Mutations in a nanobody designed against the coatomer alpha subunit

The target was the eukaryotic coatomer alpha subunit, represented by this sequence: RKQSPASKSGLSFHPKRPWILTSLHNGVIQLWDYRMCTLIDKFDEHDGPVRGIDFHKQQPLFVSGGDDYKIKVWNYKLRRCLFTLLGHLDYIRTTFFHHEYPWILSASDDQTIRVWNWQSRTCVL

The starting binder was this nanobody, numbered sequentially along its chain: QLQLVESGGGLVQAGGSMRLSCAASRNISNFIMGWHRQAPGKQRELVAKIEGGITNYADSVKGRFTISRDNTKNTVYLQMNSLKVEDTAVYYCAAIDESLQEIYWGQGTQVTVSS

Folding the sequences together gives this model.
């Protein structure tokens, strides 16, 4: 399998606060305040690298997608994973929230793209 | 609870063919099914996937391998043609039940391709 150079996967800026989410190669997701240079929290439930990460624009949520084939939706005010979405059978390269609809889009090395409704927790397409 | 048992592996000469079977302990018609492989010292990789009649293949096996299933026998197959030494690996059957948020793995079957 061809390895691509490192991209911006595993990085997301909060829409309003001076916060950034980043992921480590071991699968730990870190939430930083980049003006104070302080670690706010970390989220450690993936088994392997997390390449997709994205803040929701309005809700206190972010989505992650990892090499463990799992998509996780987190509430960073509650500091916990709300649920996991399974359907991909290979590494998840990217995950992000749709800007308007209650959807998550994911792309995987299993050569599929999936659309999920995060309110109903089901795959739409 | 789902159990997956692979069979059909063994030794085969390069250029030969082999069919792997994955027997499931219950009905799999609504599952996403796949075959993965892991060669010595390498990471496990998806080889083929089938979901509702739609198939996807790794580039390294396209045109040589075919995944299929027989829902009446609760069995998934991997037909492997034009085998290469590089196909040597342990082959694992995998299943996802989206409604239960569960992924299931078989114990694997060894395929060895000799030159």
């Amino acid at each position: 399998r061809k390895q691509s150079p490192a991209s911006k996967s595993g990085l997301s800026f909060h829409p309003k606060r001076p916060w950034i989410l980043t992921s480590l190669h071991n699968g730990v997701i870190q939430l930083w305040d980049y003006r104070m240079c302080t670690l706010i929290d970390k989220f450690d439930e993936h088994d392997g690298p997390v390449r997709g990460i994205d803040f929701h624009k309005q809700q206190p949520l972010f989505v992650s997608g990892g090499d463990d084939y799992k998509i996780k939706v987190w509430n960073y005010k509650l500091r916990r994973c709300l649920f996991t979405l399974l359907g991909h059978l290979d590494y998840i390269r990217t995950t992000f929230f749709h800007h308007e609809y209650p959807w998550i889009l994911s792309a995987s090395d299993d050569q599929t793209i999936r659309v999920w409704n995060w309110q109903s927790r089901t795959c739409v397409l | 609870q789902l159990q997956l048992v692979e069979s059909g592996g063994g030794l085969v000469q390069a250029g030969g063919s082999m069919r792997l079977s994955c027997a499931a302990s219950r009905n799999i018609s609504n599952f996403i099914m796949g075959w993965h492989r892991q060669a010595p010292g390498k990471q496990r990789e998806l080889v083929a996937k089938i979901e509702g009649g739609i198939t996807n293949y790794a580039d390294s096996v396209k045109g040589r391998f075919t995944i299929s299933r027989d829902n009446t026998k609760n069995t998934v197959y991997l037909q492997m043609n034009s085998l290469k030494v590089e196909d040597t690996a342990v082959y694992y059957c995998a299943a996802i039940d989206e409604s239960l948020q569960e992924i299931y793995w078989g114990q694997g079957t060894q395929v060895t391709v000799s030159s």

Nothing here was measured; all structures and outcomes were computed predictions.

Trial 1 made the binder mutation Ile32Glu, which seemed to diminish predicted affinity greatly. Ile32, in CDR1, had rested against the target's loop residues Gly87 and Leu89, and with glutamate there the binder could not be placed reliably. A carboxylate is costly to strip of water, and neither target residue offered a charge to repay that cost. The starting binder remained the best design so far.

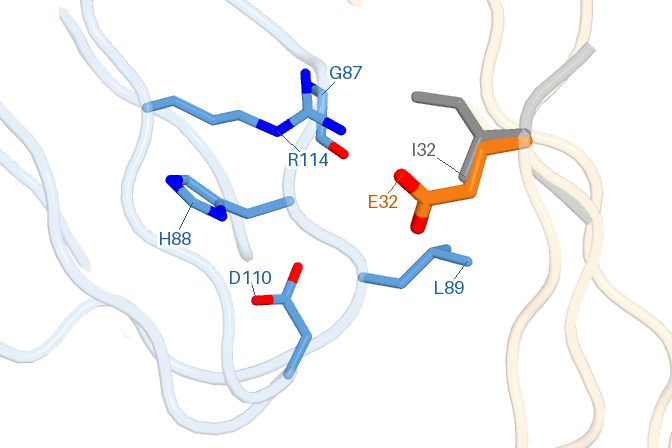
Ile32Glu is overlaid on the earlier design's pose, with the old side chain in gray, the new one in orange and target residues, including Gly87 and Leu89, in blue. Dashes in these pictures mark polar contacts in a single prediction; the discussion ignores those that don't recur across predictions.

In trial 2, Met33Phe brought little departure from the starting binder in predicted affinity. Methionine at this CDR1 position only grazed the target's Leu89, and so did phenylalanine, which suggested that neither contributed much. Met33 was kept.

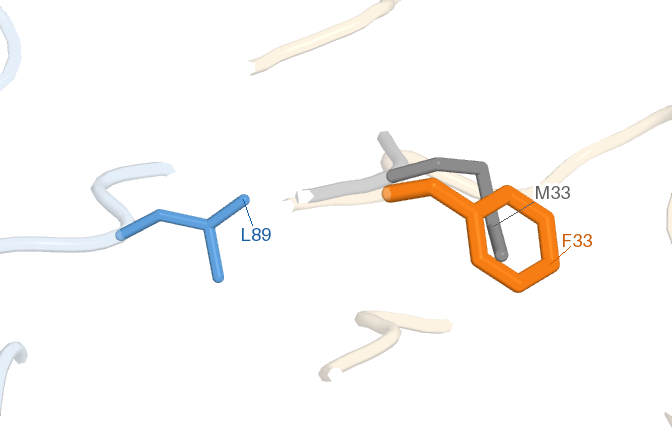
Met33Phe is shown with the target's Leu89.

Trial 3 tested Gln101Leu, which on this prediction would make binding much weaker. Gln101, in CDR3, had formed a hydrogen bond to the backbone of the target's Thr84. A leucine side chain cannot make such a bond, which may be why the variant had no dependable pose.

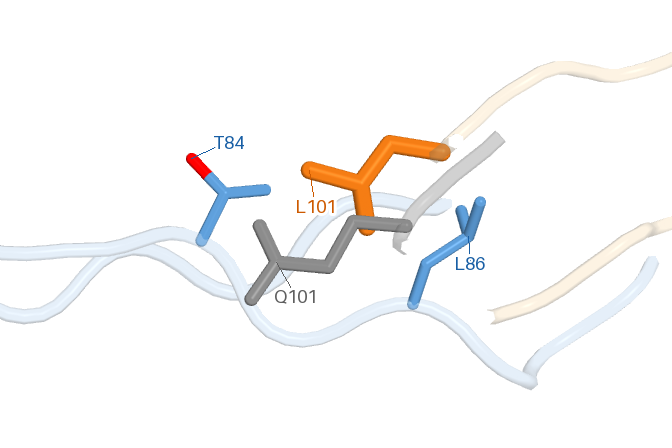
Gln101Leu is shown with the target's Thr84 and Leu86.

For the Ile32Asp variant of trial 4, predicted binding deteriorated sharply. Isoleucine's packing against the target's Gly87 and Leu89 again gave way to an uncertain placement. Aspartate is shorter than glutamate yet also fared badly, pointing to the charge or the lost hydrophobic surface more than to length.

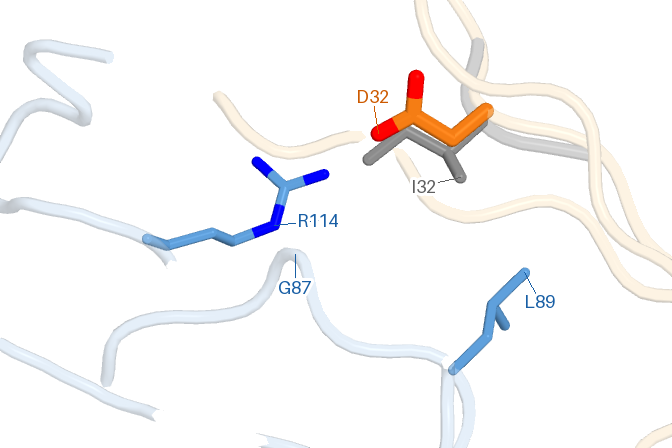
Ile32Asp is overlaid on the earlier design's pose, with the target's Gly87, Leu89 and Arg114.

Given Ala94Ile in trial 5, binding was expected to diminish. Ala94, at the base of CDR3, had lain just within reach of the target's Leu89, and the variant yielded no trustworthy complex. A larger, branched side chain may have crowded the space that this leucine occupied, so alanine stayed.

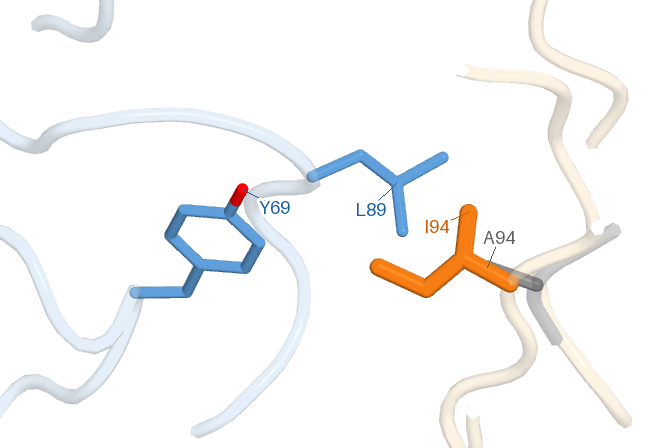
Ala94Ile is shown with the target's Tyr69 and Leu89.

In the Gln101Met variant of trial 6, the binder's modelled hold on the target was far weaker. Methionine resembles glutamine in length and flexibility but lacks an amide to bond with the backbone of the target's Thr84. As with leucine, no reliable pose emerged, suggesting that the position needed a polar group as well as reach.

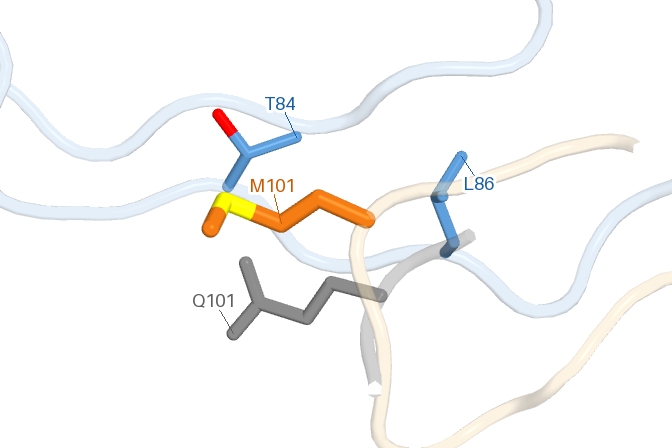
Gln101Met is overlaid on the earlier design's pose, with the target's Thr84 and Leu86.

Trial 7 introduced Ile96Asp, which seemed to reduce predicted affinity severely. Ile96, in CDR3, had covered the target's Leu86, Gly87 and Leu89, whereas the variant's placement was uncertain. The likely problem was the exchange of a hydrophobic side chain for a charge facing a nonpolar patch. The starting binder was still the best design so far.

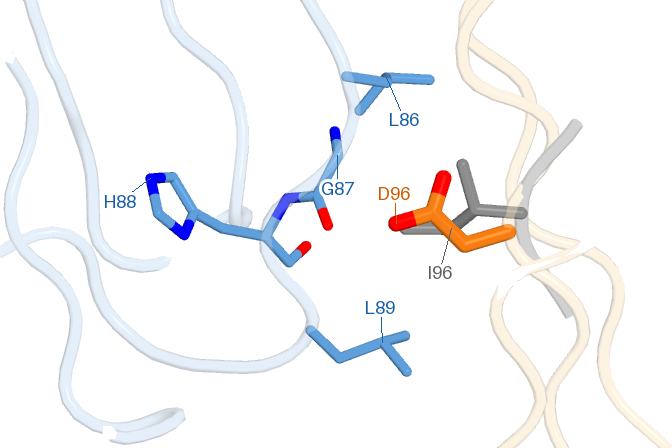
Ile96Asp is overlaid on the earlier design's pose, with the target's Leu86, Gly87, His88 and Leu89.

In trial 8, Ile103Leu gave an improvement in predicted affinity over the starting binder. Both side chains at this CDR3 position lay against the target's Tyr69, so the contacts did not explain the gain. The two are isomers, and moving the branch point away from the backbone may have eased the local conformation. The variant became the best design so far, and Leu103 was carried forward.

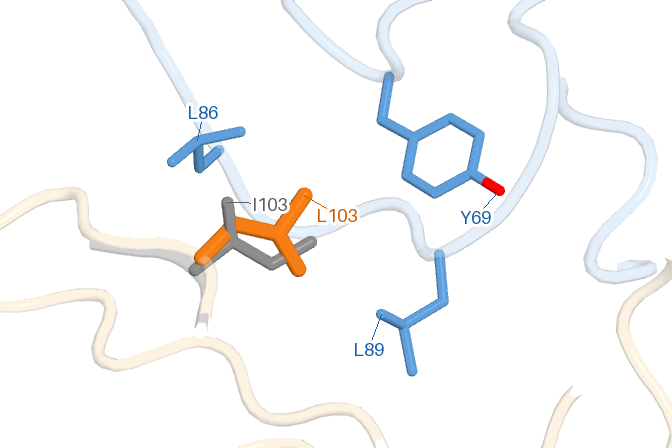
Ile103Leu is shown with the target's Tyr69, Leu86 and Leu89.

Trial 9 tested Glu98Arg, which was predicted to make binding little different. Glu98, in CDR3, had formed a salt bridge with the target's Arg114, and arginine instead put two positive charges close together. Elsewhere, the binder's His36 gained packing against the target's Tyr69 while the binder's Leu103 lost it, and the binder's Lys49 lost a hydrogen bond to the target's Thr112. Tolerance of a charge reversal suggested that this salt bridge was worth little. The mutation was not kept.

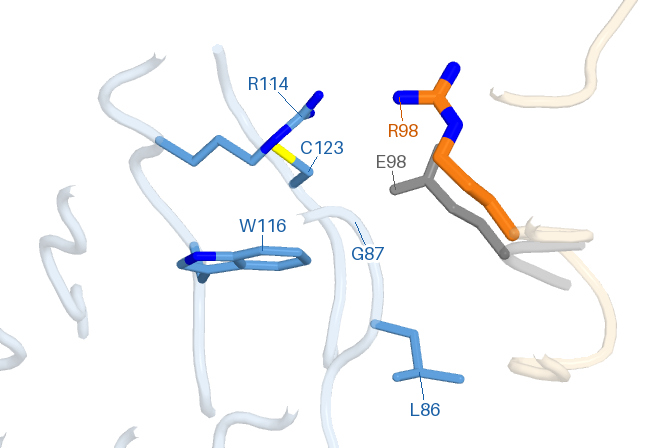
Glu98Arg is shown with target residues including Arg114, Trp116 and Cys123.

For the Lys49Asn variant of trial 10, computed binding deteriorated greatly. Lys49, in CDR2, had leaned on the target's Leu89 and Asp110, with a salt bridge to that aspartate and a hydrogen bond to the target's Thr112. The shorter, neutral asparagine scarcely reached the leucine or the aspartate, and the binder's Leu103 also lost its packing with the target's Tyr69. Lysine's contacts apparently far outweighed any repulsion from the target's nearby Arg114.

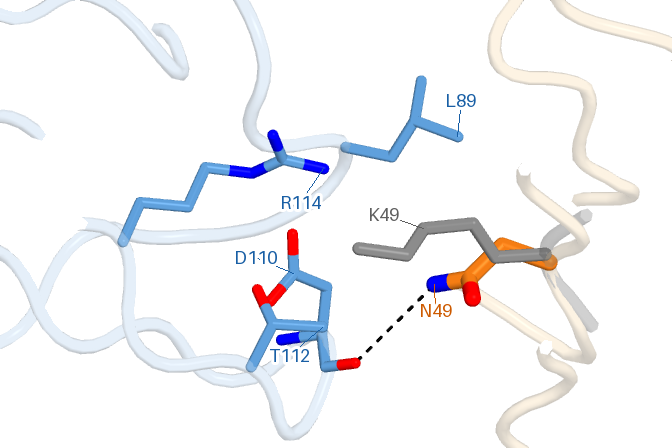
Lys49Asn is shown with the target's Leu89, Asp110, Thr112 and Arg114.

Given Glu102Asp in trial 11, the expectation was diminished binding. Both acids at this CDR3 position merely brushed the target's Leu86. The binder's neighboring Leu103 lost its packing with the target's Tyr69, but that had also happened in trial 9 without a net penalty, so the contacts offered no clear explanation.

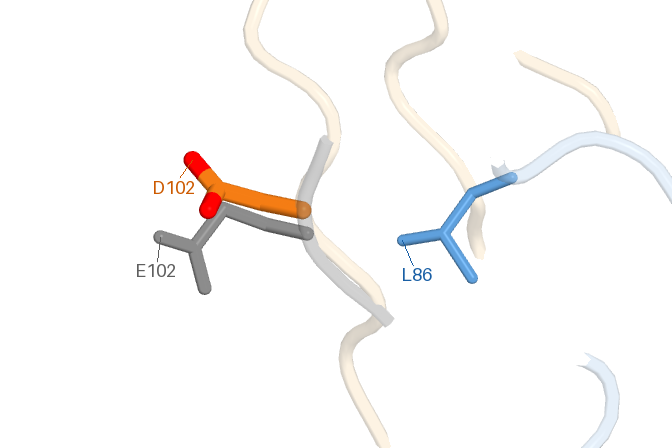
Glu102Asp is shown with the target's Leu86.

In the Glu98Met variant of trial 12, the binder's predicted hold on the target was stronger. Methionine gave up the salt bridge to the target's Arg114 and settled against the target's Gly87, Trp116 and Cys123. Its flexible, sulfur-containing side chain suits aromatic and other nonpolar surfaces, and covering this one was probably worth more than the ion pair. The gain came even though the binder's Leu103 no longer lay against the target's Tyr69. The best design so far now carried Met98 and Leu103.

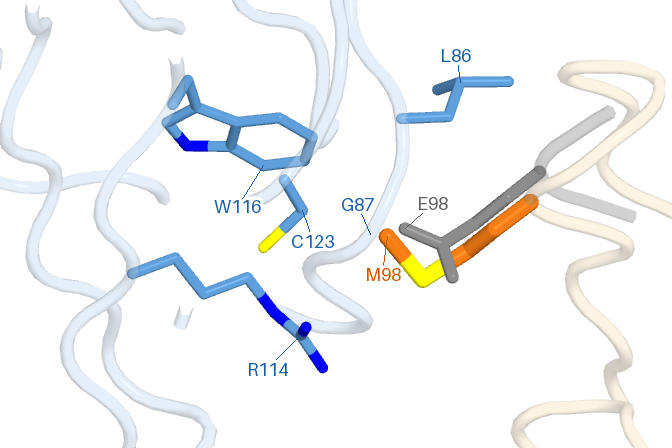
Glu98Met is shown with target residues including Gly87, Arg114, Trp116 and Cys123.

Trial 13 introduced Tyr57Asn, which seemed to leave predicted affinity essentially intact. This CDR2 residue used its backbone to hydrogen-bond with the target's Gln111, both before and after the mutation. A backbone contact can survive a change of side chain, which probably accounted for the tolerance. Tyr57 was kept.

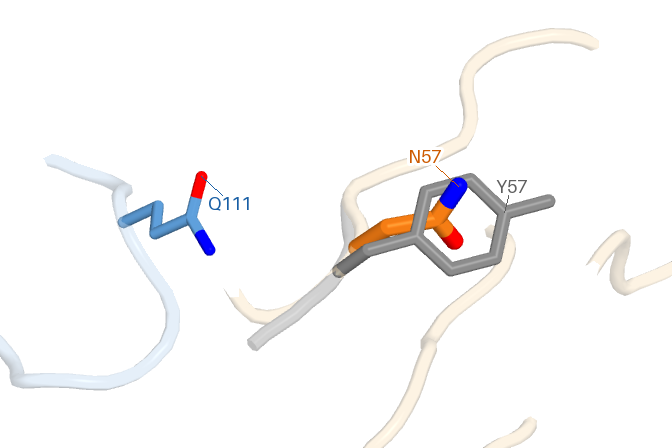
Tyr57Asn is shown with the target's Gln111.

In trial 14, Gly34Tyr brought a steep decline in predicted affinity from the best design so far. Gly34, in CDR1, had made only glancing contact with the target's Leu89, and the tyrosine variant could not be positioned with confidence. Having no side chain, glycine probably left room for that leucine. Like the binder's Ala94, it seemed to matter by being small.

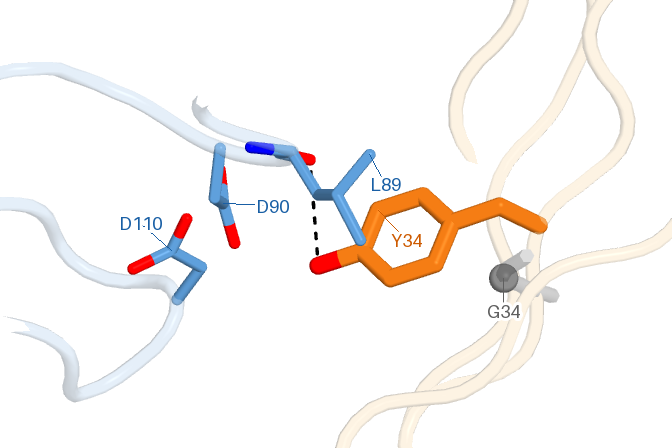
Gly34Tyr is shown with the target's Leu89, Asp90 and Asp110.

Trial 15 tested Met98Tyr, which on this prediction would make binding weaker. Tyrosine kept the packing against the target's Trp116 and Cys123 and added a hydrogen bond to that cysteine's backbone, but lost the contact with the target's Gly87. The rigid ring may have followed the surface less closely than methionine, at a cost the new bond did not cover. Met98 stayed.

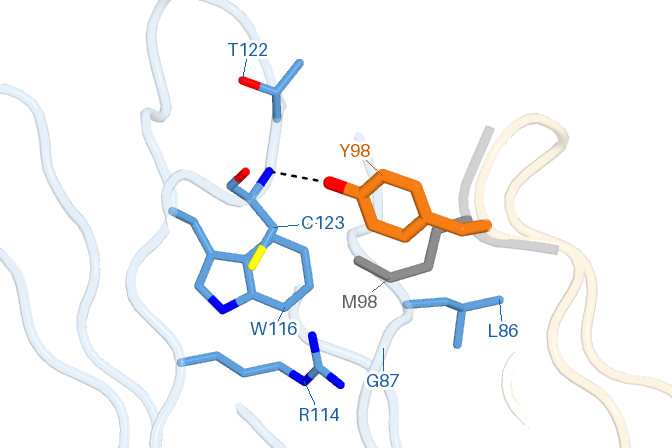
Met98Tyr is shown with target residues including Gly87, Trp116 and Cys123.

For the Ile32Tyr variant of trial 16, predicted binding deteriorated severely. Tyrosine lay against the target's Gly87 and Arg114 but lost isoleucine's contact with the target's Leu89. The binder's Met98 also traded the target's Cys123 for its Leu86. Together with the two acidic variants, this suggested that being uncharged was not enough at binder position 32, which seemed to need a nonpolar shape that fitted the target's Leu89.

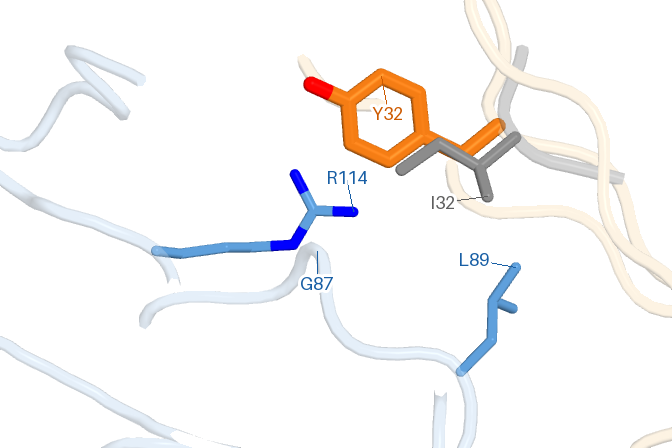
Ile32Tyr is shown with the target's Gly87, Leu89 and Arg114.

Given Glu51Tyr in trial 17, binding was expected to weaken. Glu51, in CDR2, had formed a salt bridge with the target's Arg114, which the neutral tyrosine hardly contacted. Unlike the acid at binder position 98, this one appeared useful, perhaps because it offset the positive charge where the binder's Lys49 approached that arginine. Glu51 was kept.

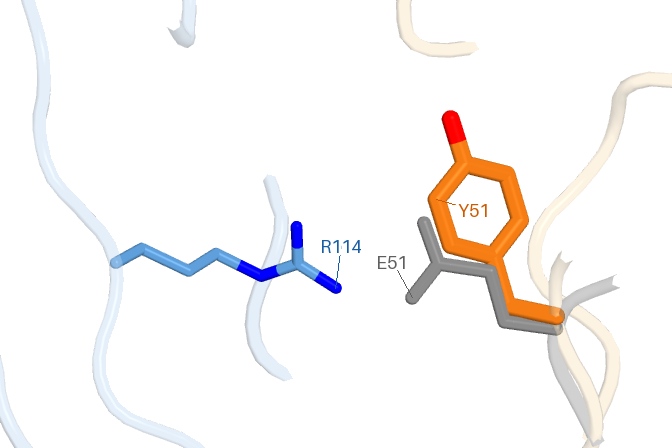
Glu51Tyr is shown with the target's Arg114.

In the Glu102Arg variant of trial 18, the binder's computed hold on the target was about unchanged. Arginine, like glutamate, only skimmed the target's Leu86. Since reversing the charge was tolerated while aspartate was not, length or backbone preference may have mattered more here than charge. The mutation was not kept.

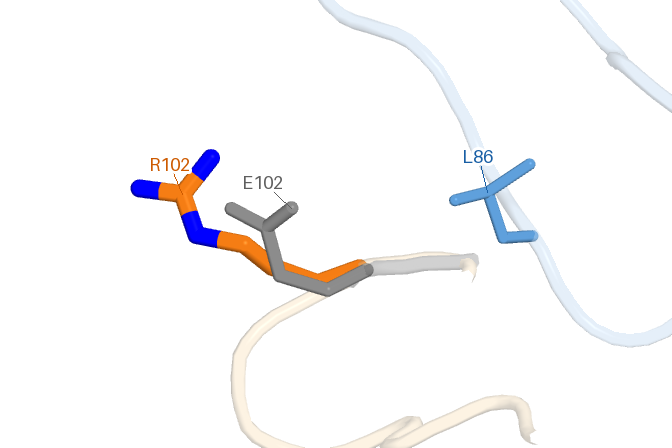
Glu102Arg is shown with the target's Leu86.

The best design overall carried Glu98Met and Ile103Leu. It ranked far above the starting binder in predicted binding, and its interface was modelled with confidence. Its sequence was: QLQLVESGGGLVQAGGSMRLSCAASRNISNFIMGWHRQAPGKQRELVAKIEGGITNYADSVKGRFTISRDNTKNTVYLQMNSLKVEDTAVYYCAAIDMSLQELYWGQGTQVTVSS

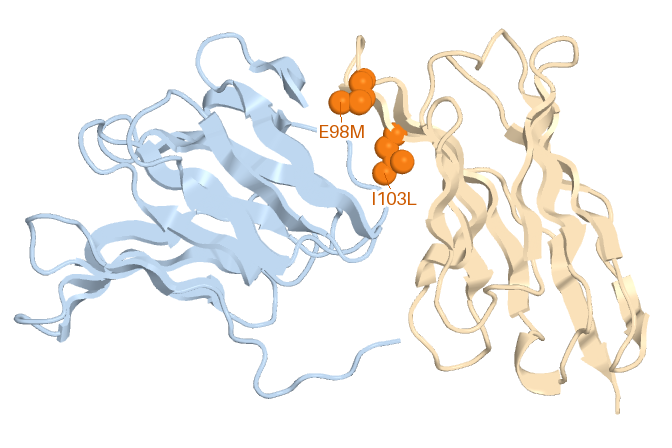
The whole final complex is shown with the target in pale blue, the binder in pale orange and the side chains changed by Glu98Met and Ile103Leu as orange spheres.

Taken together, the predictions favored a binder that enclosed the target's loop from Leu86 to Leu89. The binder's Ile32 and Ile96 supplied aliphatic packing, while its small Gly34 and Ala94 apparently left room. A flexible, nonpolar methionine at binder position 98 extended the packing to the target's Trp116 and Cys123. Leucine was preferred to isoleucine at binder position 103, although the final contacts did not show why.

Around that center, the predictions favored specific polar partners: the binder's Lys49 for the target's Asp110, the binder's Glu51 for the target's Arg114, and the binder's Gln101 for the target's backbone, at Thr84 initially and Leu86 in the final complex. Among binder framework residues, His36 met the target's Tyr69 and Leu89, Gln43 its Tyr91, Leu46 its Leu89, Asp90 and Asp110, and Trp105 its Tyr69, but no trial tested these.

The changes to avoid in the binder, on these predictions, were acids at positions 32 and 96, tyrosine at 32, bulk at 34 and 94, nonpolar replacements at 101, and loss of the charged residues at 49 and 51. Tyrosine in place of Met98 and aspartate at 102 were also unfavorable, whereas phenylalanine at 33, asparagine at 57 and arginine at 102 were tolerated without benefit.